Binder design against diaminopimelate epimerase

This site on diaminopimelate epimerase poses a mixed chemical problem. Its strands offer backbone groups that need hydrogen-bond partners, while the surrounding helices and loops place hydrophobic side chains close to charged ones. A binder has to cover nonpolar surface without burying polar groups unpaired.

Target sequence: MKFWKMHGLGNDYIVVDNRREELAEEALPDLARKLCRRRFSVGSDGILLVYDSEVADAKMRIFNPDGSEAEMCGNGIRCFVKFCYENRIISKLDPTVET

The starting design is a minibinder of 94 residues: GPPRIPRVRNIPPDGDPSDDSPASRRHGYLPLDPNGSIPPLVFAFDLPNDAEPSEEILALLRELETASDPEAVIDRLREAARREGGEVEVYNLN

Folding the sequences together gives this model.
Amino acid sequence: MKFWKMHGLGNDYIVVDNRREELAEEALPDLARKLCRRRFSVGSDGILLVYDSEVADAKMRIFNPDGSEAEMCGNGIRCFVKFCYENRIISKLDPTVET
Amino acid sequence: GPPRIPRVRNIPPDGDPSDDSPASRRHGYLPLDPNGSIPPLVFAFDLPNDAEPSEEILALLRELETASDPEAVIDRLREAARREGGEVEVYNLN
């Protein structure tokens, strides 16, 4: 599995391009609970997943360490956009992100 | 210097992408840490399993948090990833 551990403004995130990794929908809550555990696993404030979007340049999904899905994450979107630029998922100067 | 990151415009699930109001743009621009109080490190993992990294990899990540010589720990992290049939790249985004 390919993933990045990234930091932004005092938070850290695991970022996965799920267009390529194709992690099963039913596995996402458990994966977040496992990988986000500090000292026992990778440790992060959450997992950010990249999807294709019909209405924006990319779609971001967010899973909290407890396995629940969040709608928005202000610090996370910075990590998400940087990940997308470095991996050539987004090339615009003013990209839009569906959440 | 001023941040060089792109402006971001988020569209919530029930949002109208043609809506150009100030409220619609409220979350569209968040700079990276512009003052660089701690340089952001990025660890790009490519590991052969679809689950958790090995205990060796995790121990090296913990060691890195307090390392006086982080370059040496990063070299060991790369080597451990290769031994497991994977790879780790490390970027400084500063």

All structures and binding effects described here are computed predictions, not laboratory measurements. A script chooses the mutations, and each mutant is made from and compared with the parent, meaning the best design so far.

Mutant 1. D33E and F45Y are made together. In a binder loop, Asp33 grazes target Leu9, while Phe45, in the binder's second strand, lies against target Phe3 and hydrogen-bonds to it backbone to backbone. The mutant scores below the parent and is dropped. It has no reliably predicted binding position. The added hydroxyl may suit a nonpolar contact poorly, but its effect cannot be separated from that of the longer acid at position 33.

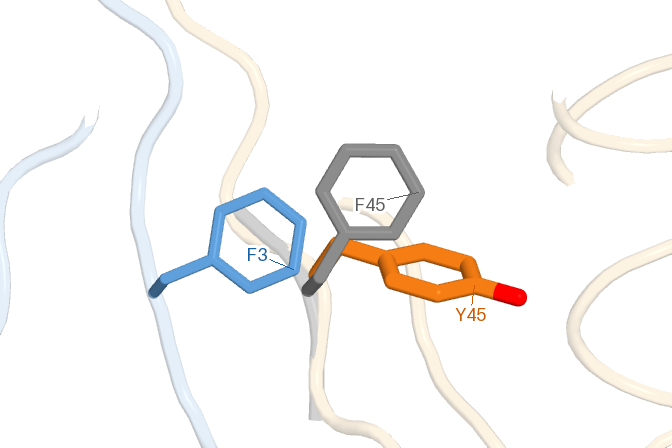
F45Y beside target Phe3, with the old side chain in gray, the new one in orange and the target in blue. Dashes in these pictures mark polar contacts in a single prediction; some don't hold up in repeat predictions, and the text doesn't count them.

Mutant 2. E52K reverses the charge of a binder loop residue that rests against target Leu35. Predicted affinity decreases, so Glu52 stays. The mutant's placement is uncertain, but one plausible cause is repulsion between the new lysine and nearby target Lys34.

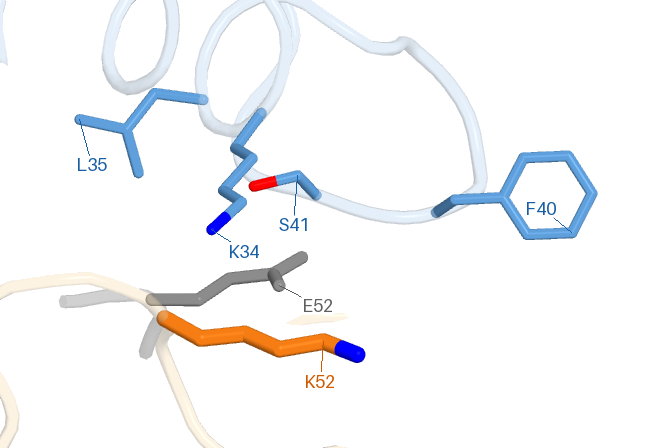
E52K with target Lys34, Leu35, Phe40 and Ser41.

Mutant 3. V42L and F45L both alter the binder's second strand, where Val42 contacts target Trp4 and Met6, and Phe45 pairs with target Phe3. The combination is computed to be unfavorable and is set aside. No dependable complex emerges. Leucine could crowd the first position or underfill the second, and this mutant cannot tell those possibilities apart.

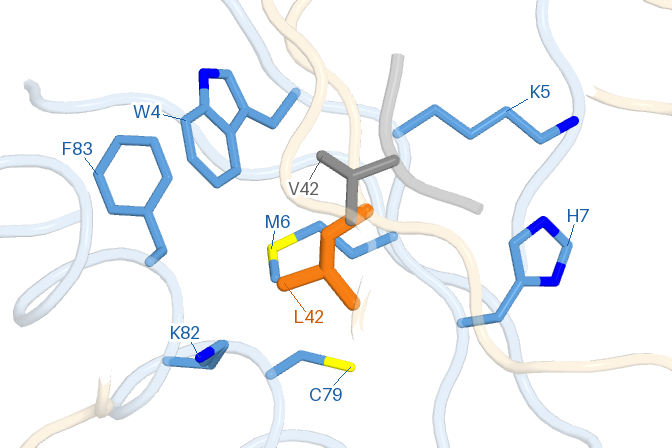
V42L, with the mutant superimposed on the parent's pose, among target Trp4, Lys5, Met6, His7, Cys79, Lys82 and Phe83.

Mutant 4. V8S puts a small polar residue in a binder loop where valine touches the hydrophobic patch of target Ile77, Val81 and Val97. Predicted affinity increases greatly, and this mutant becomes the parent. The binder shifts, Ser8 only brushes target Met72, and binder Leu93 leaves target Lys82. These contacts do not explain the gain. Releasing the loop from the patch may let the rest of the binder settle more favorably.

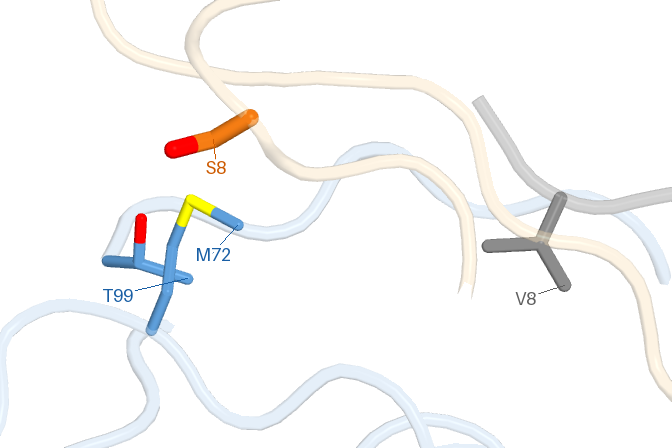
V8S near target Met72 and Thr99, with the earlier binder superimposed on the mutant's pose.

Mutant 5. F43V shrinks a residue in the binder's second strand whose backbone hydrogen-bonds to that of target Lys5. This is predicted to weaken binding severely, and the parent is retained. The mutant cannot be placed on the target with confidence. Valine generally suits strands and can make the same backbone bond, so the old contact offers no clear reason for the loss in this parent.

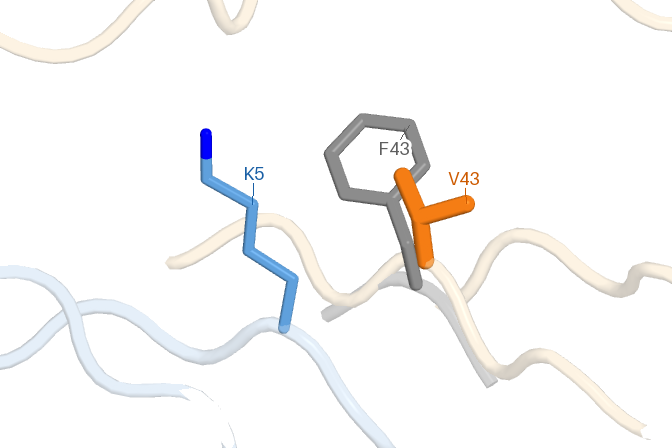
F43V next to target Lys5.

Mutant 6. P6L replaces a binder loop proline that has no consistent contact with the target. The mutant scores far below the parent and is discarded. In a shifted pose, Leu6 meets target Met72, Ile77 and Thr99 and forms a backbone hydrogen bond with Val97. Binder Pro3, Arg4 and Ile5 also engage target Glu98, Thr99 and Thr96, respectively. Added contacts evidently need not improve a prediction. As with Val8, drawing this part of the binder onto the Ile77 patch may compete with a better overall arrangement.

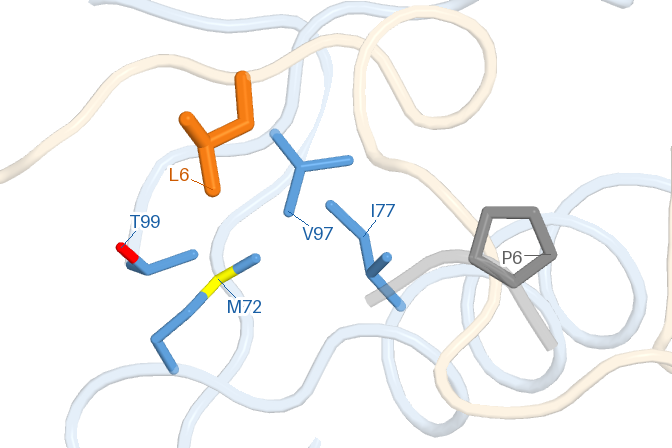
P6L with target Met72, Ile77, Val97 and Thr99, the parent overlaid on the mutant's pose.

Mutant 7. L93M changes the binder's third strand, where Leu93 sits against target Trp4 and Glu86. The mutation is computed to be highly unfavorable, and leucine is kept. With no trustworthy pose to inspect, the reason is conjectural: branched leucine may fit beside the tryptophan ring better than the more flexible methionine.

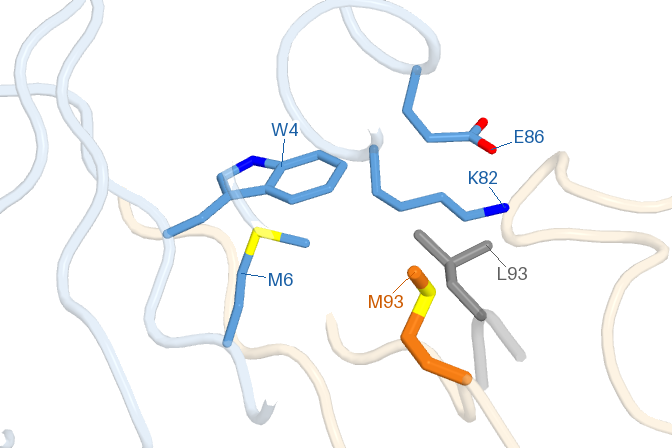
L93M amid target Trp4, Met6, Lys82 and Glu86.

Mutant 8. Y91V removes an aromatic ring from the same binder strand, at a position in only light contact with target Trp4. Predicted affinity decreases sharply, so Tyr91 remains. The binding position becomes uncertain. Such a marginal contact hardly accounts for the result, which suggests that the tyrosine may also support the binder's own fold.

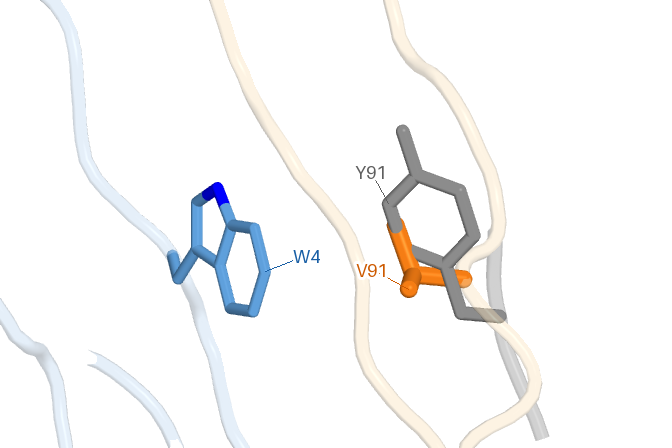
Y91V beside target Trp4.

Mutant 9. P40Y places a large aromatic residue early in the binder's second strand, where proline just reaches target His7. It is predicted to boost binding and joins V8S in the parent. Tyr40 lies against target Met6, Gly8, Leu9, Cys79 and Lys82. As the pose adjusts, binder Ile38, Phe43 and Leu93 gain contacts with target Leu9, His7 and Lys82, respectively. The ring probably fills space between the target's strand and helix that proline leaves open.

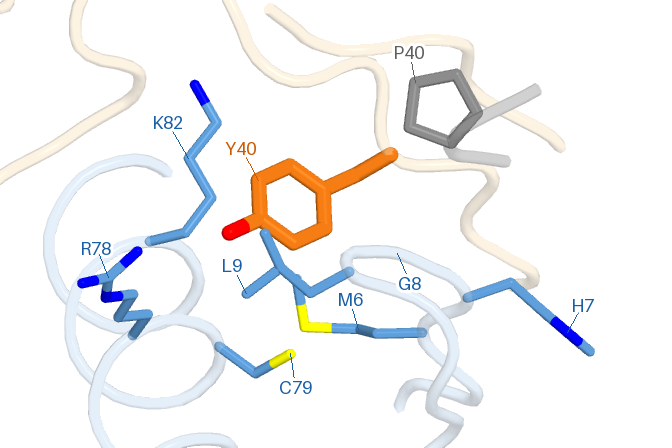
P40Y with target Met6, His7, Gly8, Leu9, Arg78, Cys79 and Lys82.

Mutant 10. F45M and D50S are combined. Binder Phe45 pairs with target Phe3, and binder Asp50 sits in a loop near the similarly charged target Glu21. Together the mutations are predicted to diminish binding greatly, and neither is kept. The binder adopts a different pose in which neither Met45 nor Ser50 holds a consistent target contact. Removing the acid should ease repulsion, making the lost ring the likelier cause, although neither mutation is tested alone.

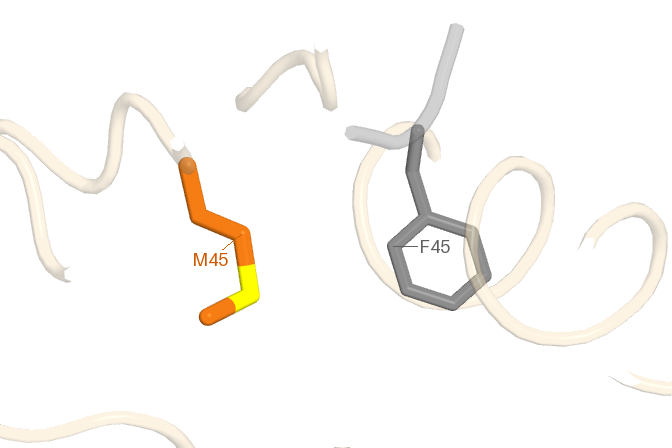
F45M, with the parent overlaid on the mutant's pose and no target residue near enough to draw.

Mutant 11. Y29F removes the hydroxyl from a residue in the binder's first strand that skims target Leu93 and Asp94. Predicted affinity is essentially unchanged, and the parent keeps tyrosine. Phe29 makes similarly faint contacts with target Ile77, Asp94 and Pro95, so the hydroxyl seems to contribute little in this pose.

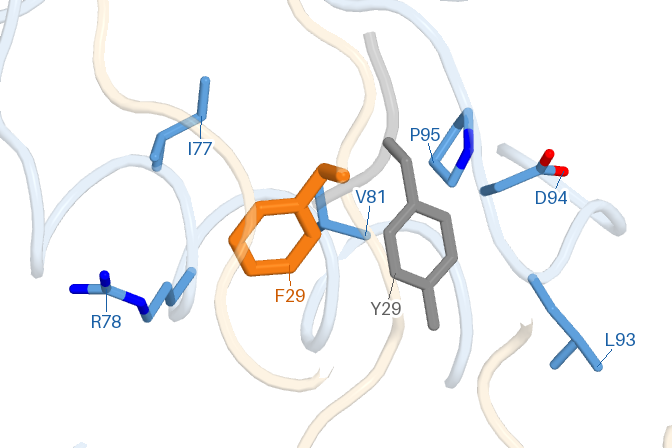
Y29F near target Ile77, Arg78, Val81, Leu93, Asp94 and Pro95.

Mutant 12. F45L is now made alone, replacing the binder ring that lies against target Phe3. The mutant scores far below the parent and is dropped. No reliable placement is found. Leucine retains hydrophobicity and the same backbone groups, so the size and flat shape of phenylalanine probably matter. This agrees with the losses in the double mutants carrying tyrosine, leucine or methionine here.

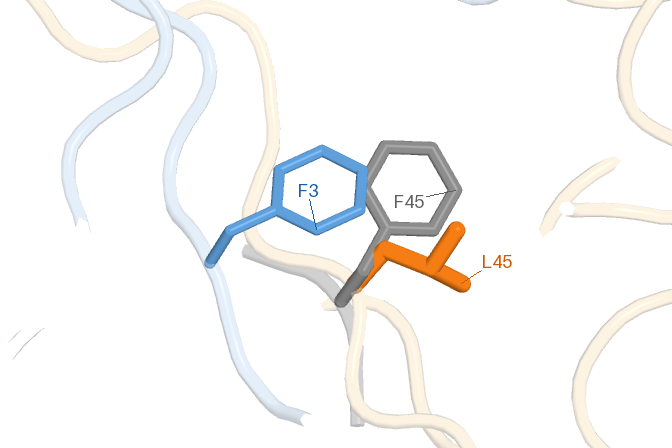
F45L beside target Phe3.

Mutant 13. D46W exchanges an acid in the binder's second strand, in contact with target Lys2, for a bulky aromatic residue. It is predicted to weaken binding greatly and is not carried forward. Trp46 still touches Lys2. Elsewhere, binder His27 gains contact and a hydrogen bond with target Thr99, while binder Leu93 loses target Lys82. A likely cost is the loss of negative charge beside Lys2, though bulk could also contribute.

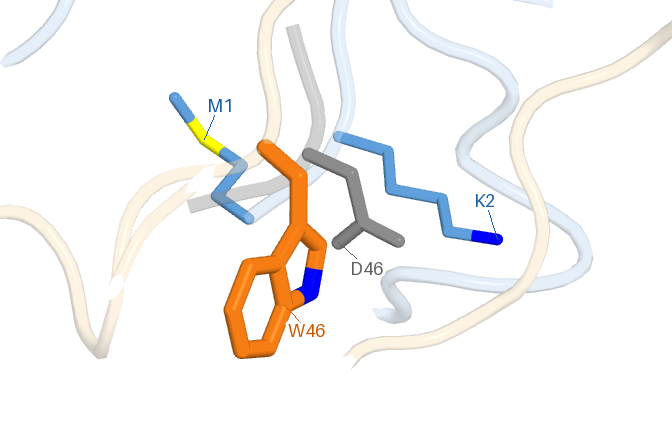
D46W with target Met1 and Lys2.

Mutant 14. N94I changes the binder's last residue, which hydrogen-bonds through its backbone to target Lys82. The mutant scores about level with the parent, which stays in place. Ile94 preserves the bond despite a shift in pose, as is reasonable for an interaction that does not use the binder's side chain.

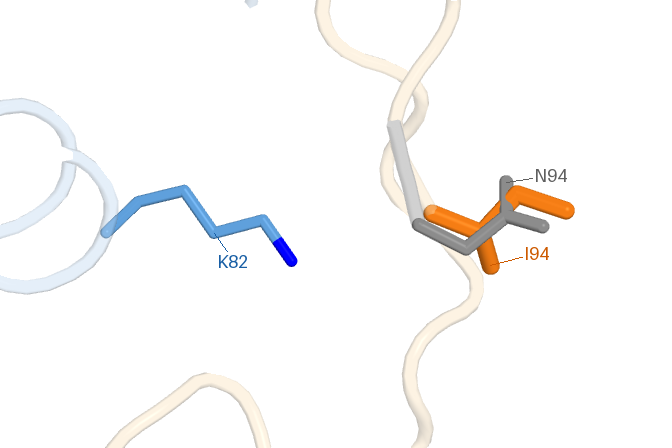
N94I next to target Lys82.

Mutant 15. D46S substitutes a small, neutral, polar residue for the binder aspartate beside target Lys2. Predicted affinity decreases steeply, and Asp46 is retained. Ser46 keeps the Lys2 contact, while binder Glu52 loses its hydrogen bond to target Ser41. Since both a small and a large neutral replacement fare badly, lost attraction to the lysine is a more plausible common cause than size.

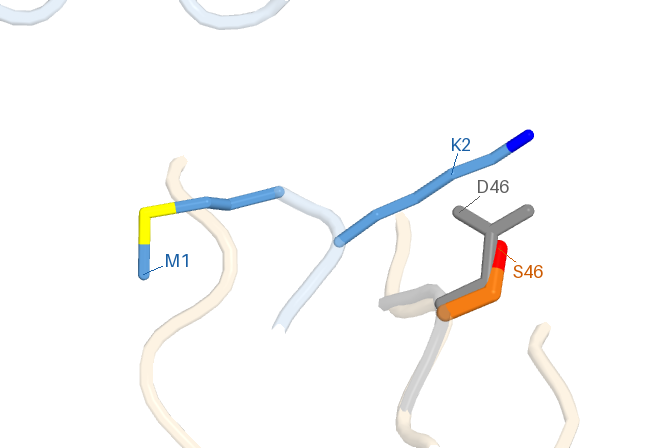
D46S with target Met1 and Lys2.

Mutant 16. L30V and F43V are introduced together. Binder Leu30, in a loop, contacts target Ile77 and Val81, while binder Phe43 pairs with the backbone of target Lys5 and leans on His7. The pair is predicted to strengthen binding, and both mutations enter the parent. Val30 keeps the leucine's contacts, adds target Val97 and forms a backbone hydrogen bond with Pro95. Binder Arg25 gains target Val55 and Glu98, and binder Arg26 bonds to the backbone of target Thr99. Val43 retains the Lys5 bond but not the His7 contact, and binder Tyr40 loses target Leu9. The new contacts around position 30, with the earlier loss from F43V alone, suggest that L30V helps. However, the parent has since acquired Tyr40, so neither mutation can be credited separately.

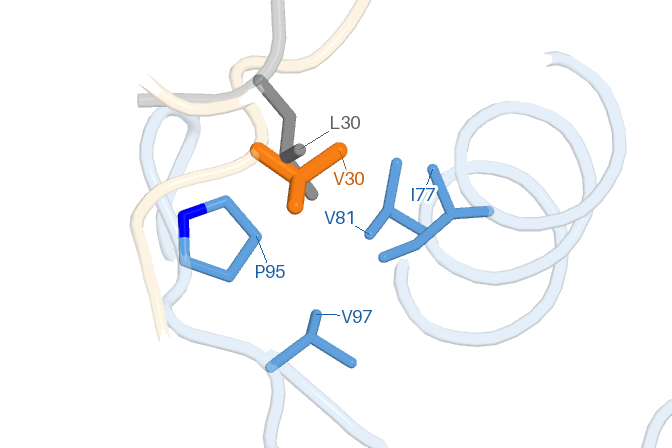
L30V among target Ile77, Val81, Pro95 and Val97.

Mutant 17. E52L makes a binder loop position nonpolar where glutamate touches target Leu35 and Ser41 and hydrogen-bonds to the latter. The change is computed to be roughly neutral, and the parent keeps Glu52. Leu52 rests against target Lys34 and Leu35 without the hydrogen bond, so nonpolar contact may compensate. This suggests that the E52K penalty in the starting design has more to do with adding a positive charge than with removing a negative one.

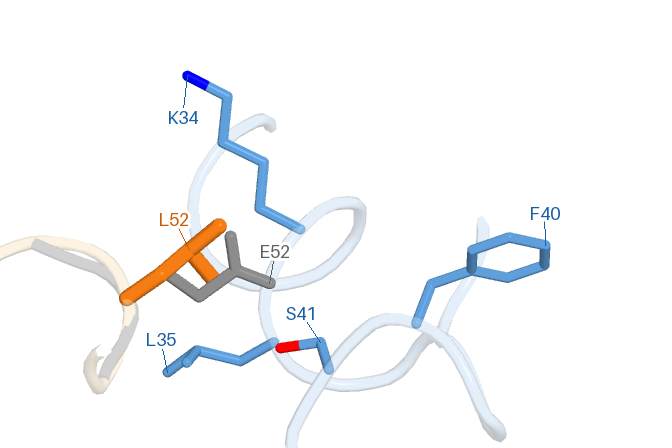
E52L with target Lys34, Leu35, Phe40 and Ser41.

The best design overall is mutant 16, which carries V8S, L30V, P40Y and F43V. It scores far above the starting design, and its interface is predicted with confidence.

Final sequence: GPPRIPRSRNIPPDGDPSDDSPASRRHGYVPLDPNGSIPYLVVAFDLPNDAEPSEEILALLRELETASDPEAVIDRLREAARREGGEVEVYNLN

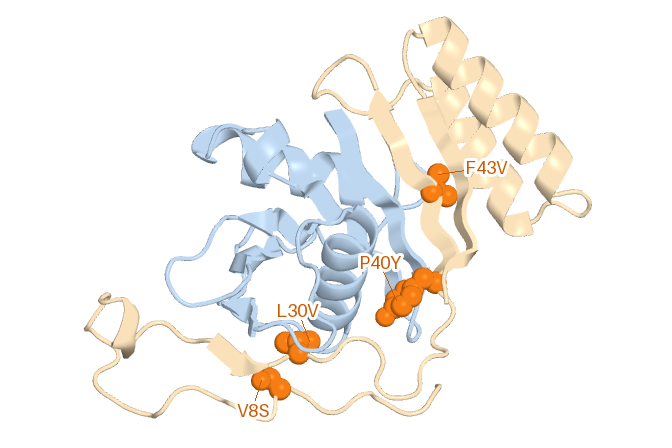
The whole final complex, with the target in pale blue, the binder in pale orange and side chains that differ from the start as orange spheres.

The predictions favor a binder built around strand pairing with the target's N-terminal segment. Binder residues 41, 43, 45, 47 and 49 make backbone hydrogen bonds along target His7, Lys5, Phe3 and Met1. The preferred side chains here are phenylalanine at 45 against target Phe3, aspartate at 46 beside target Lys2, and tyrosine at 40 reaching from target Met6 to Cys79 and Lys82. Binder Val42, Ala44 and Leu93 cover target Trp4. Leu93 is worth preserving exactly, as is binder Tyr91 despite its slight contact.

A second stretch of backbone pairing joins binder residues 26, 28, 30 and 32 to target Thr99, Val97, Pro95 and Leu93. Binder Val30 covers the target's Ile77, Val81 and Val97 patch, although it is tested only together with Val43, which is unfavorable alone in an earlier parent. Binder position 29 tolerates phenylalanine, 52 leucine and 94 isoleucine, without predicted gain.

The predictions favor proline at binder position 6 and serine at 8 over hydrophobic residues that bring this loop onto target Ile77. They also argue against lysine at 52, neutral replacements for Asp46, and trading the Phe45 ring for an aliphatic side chain.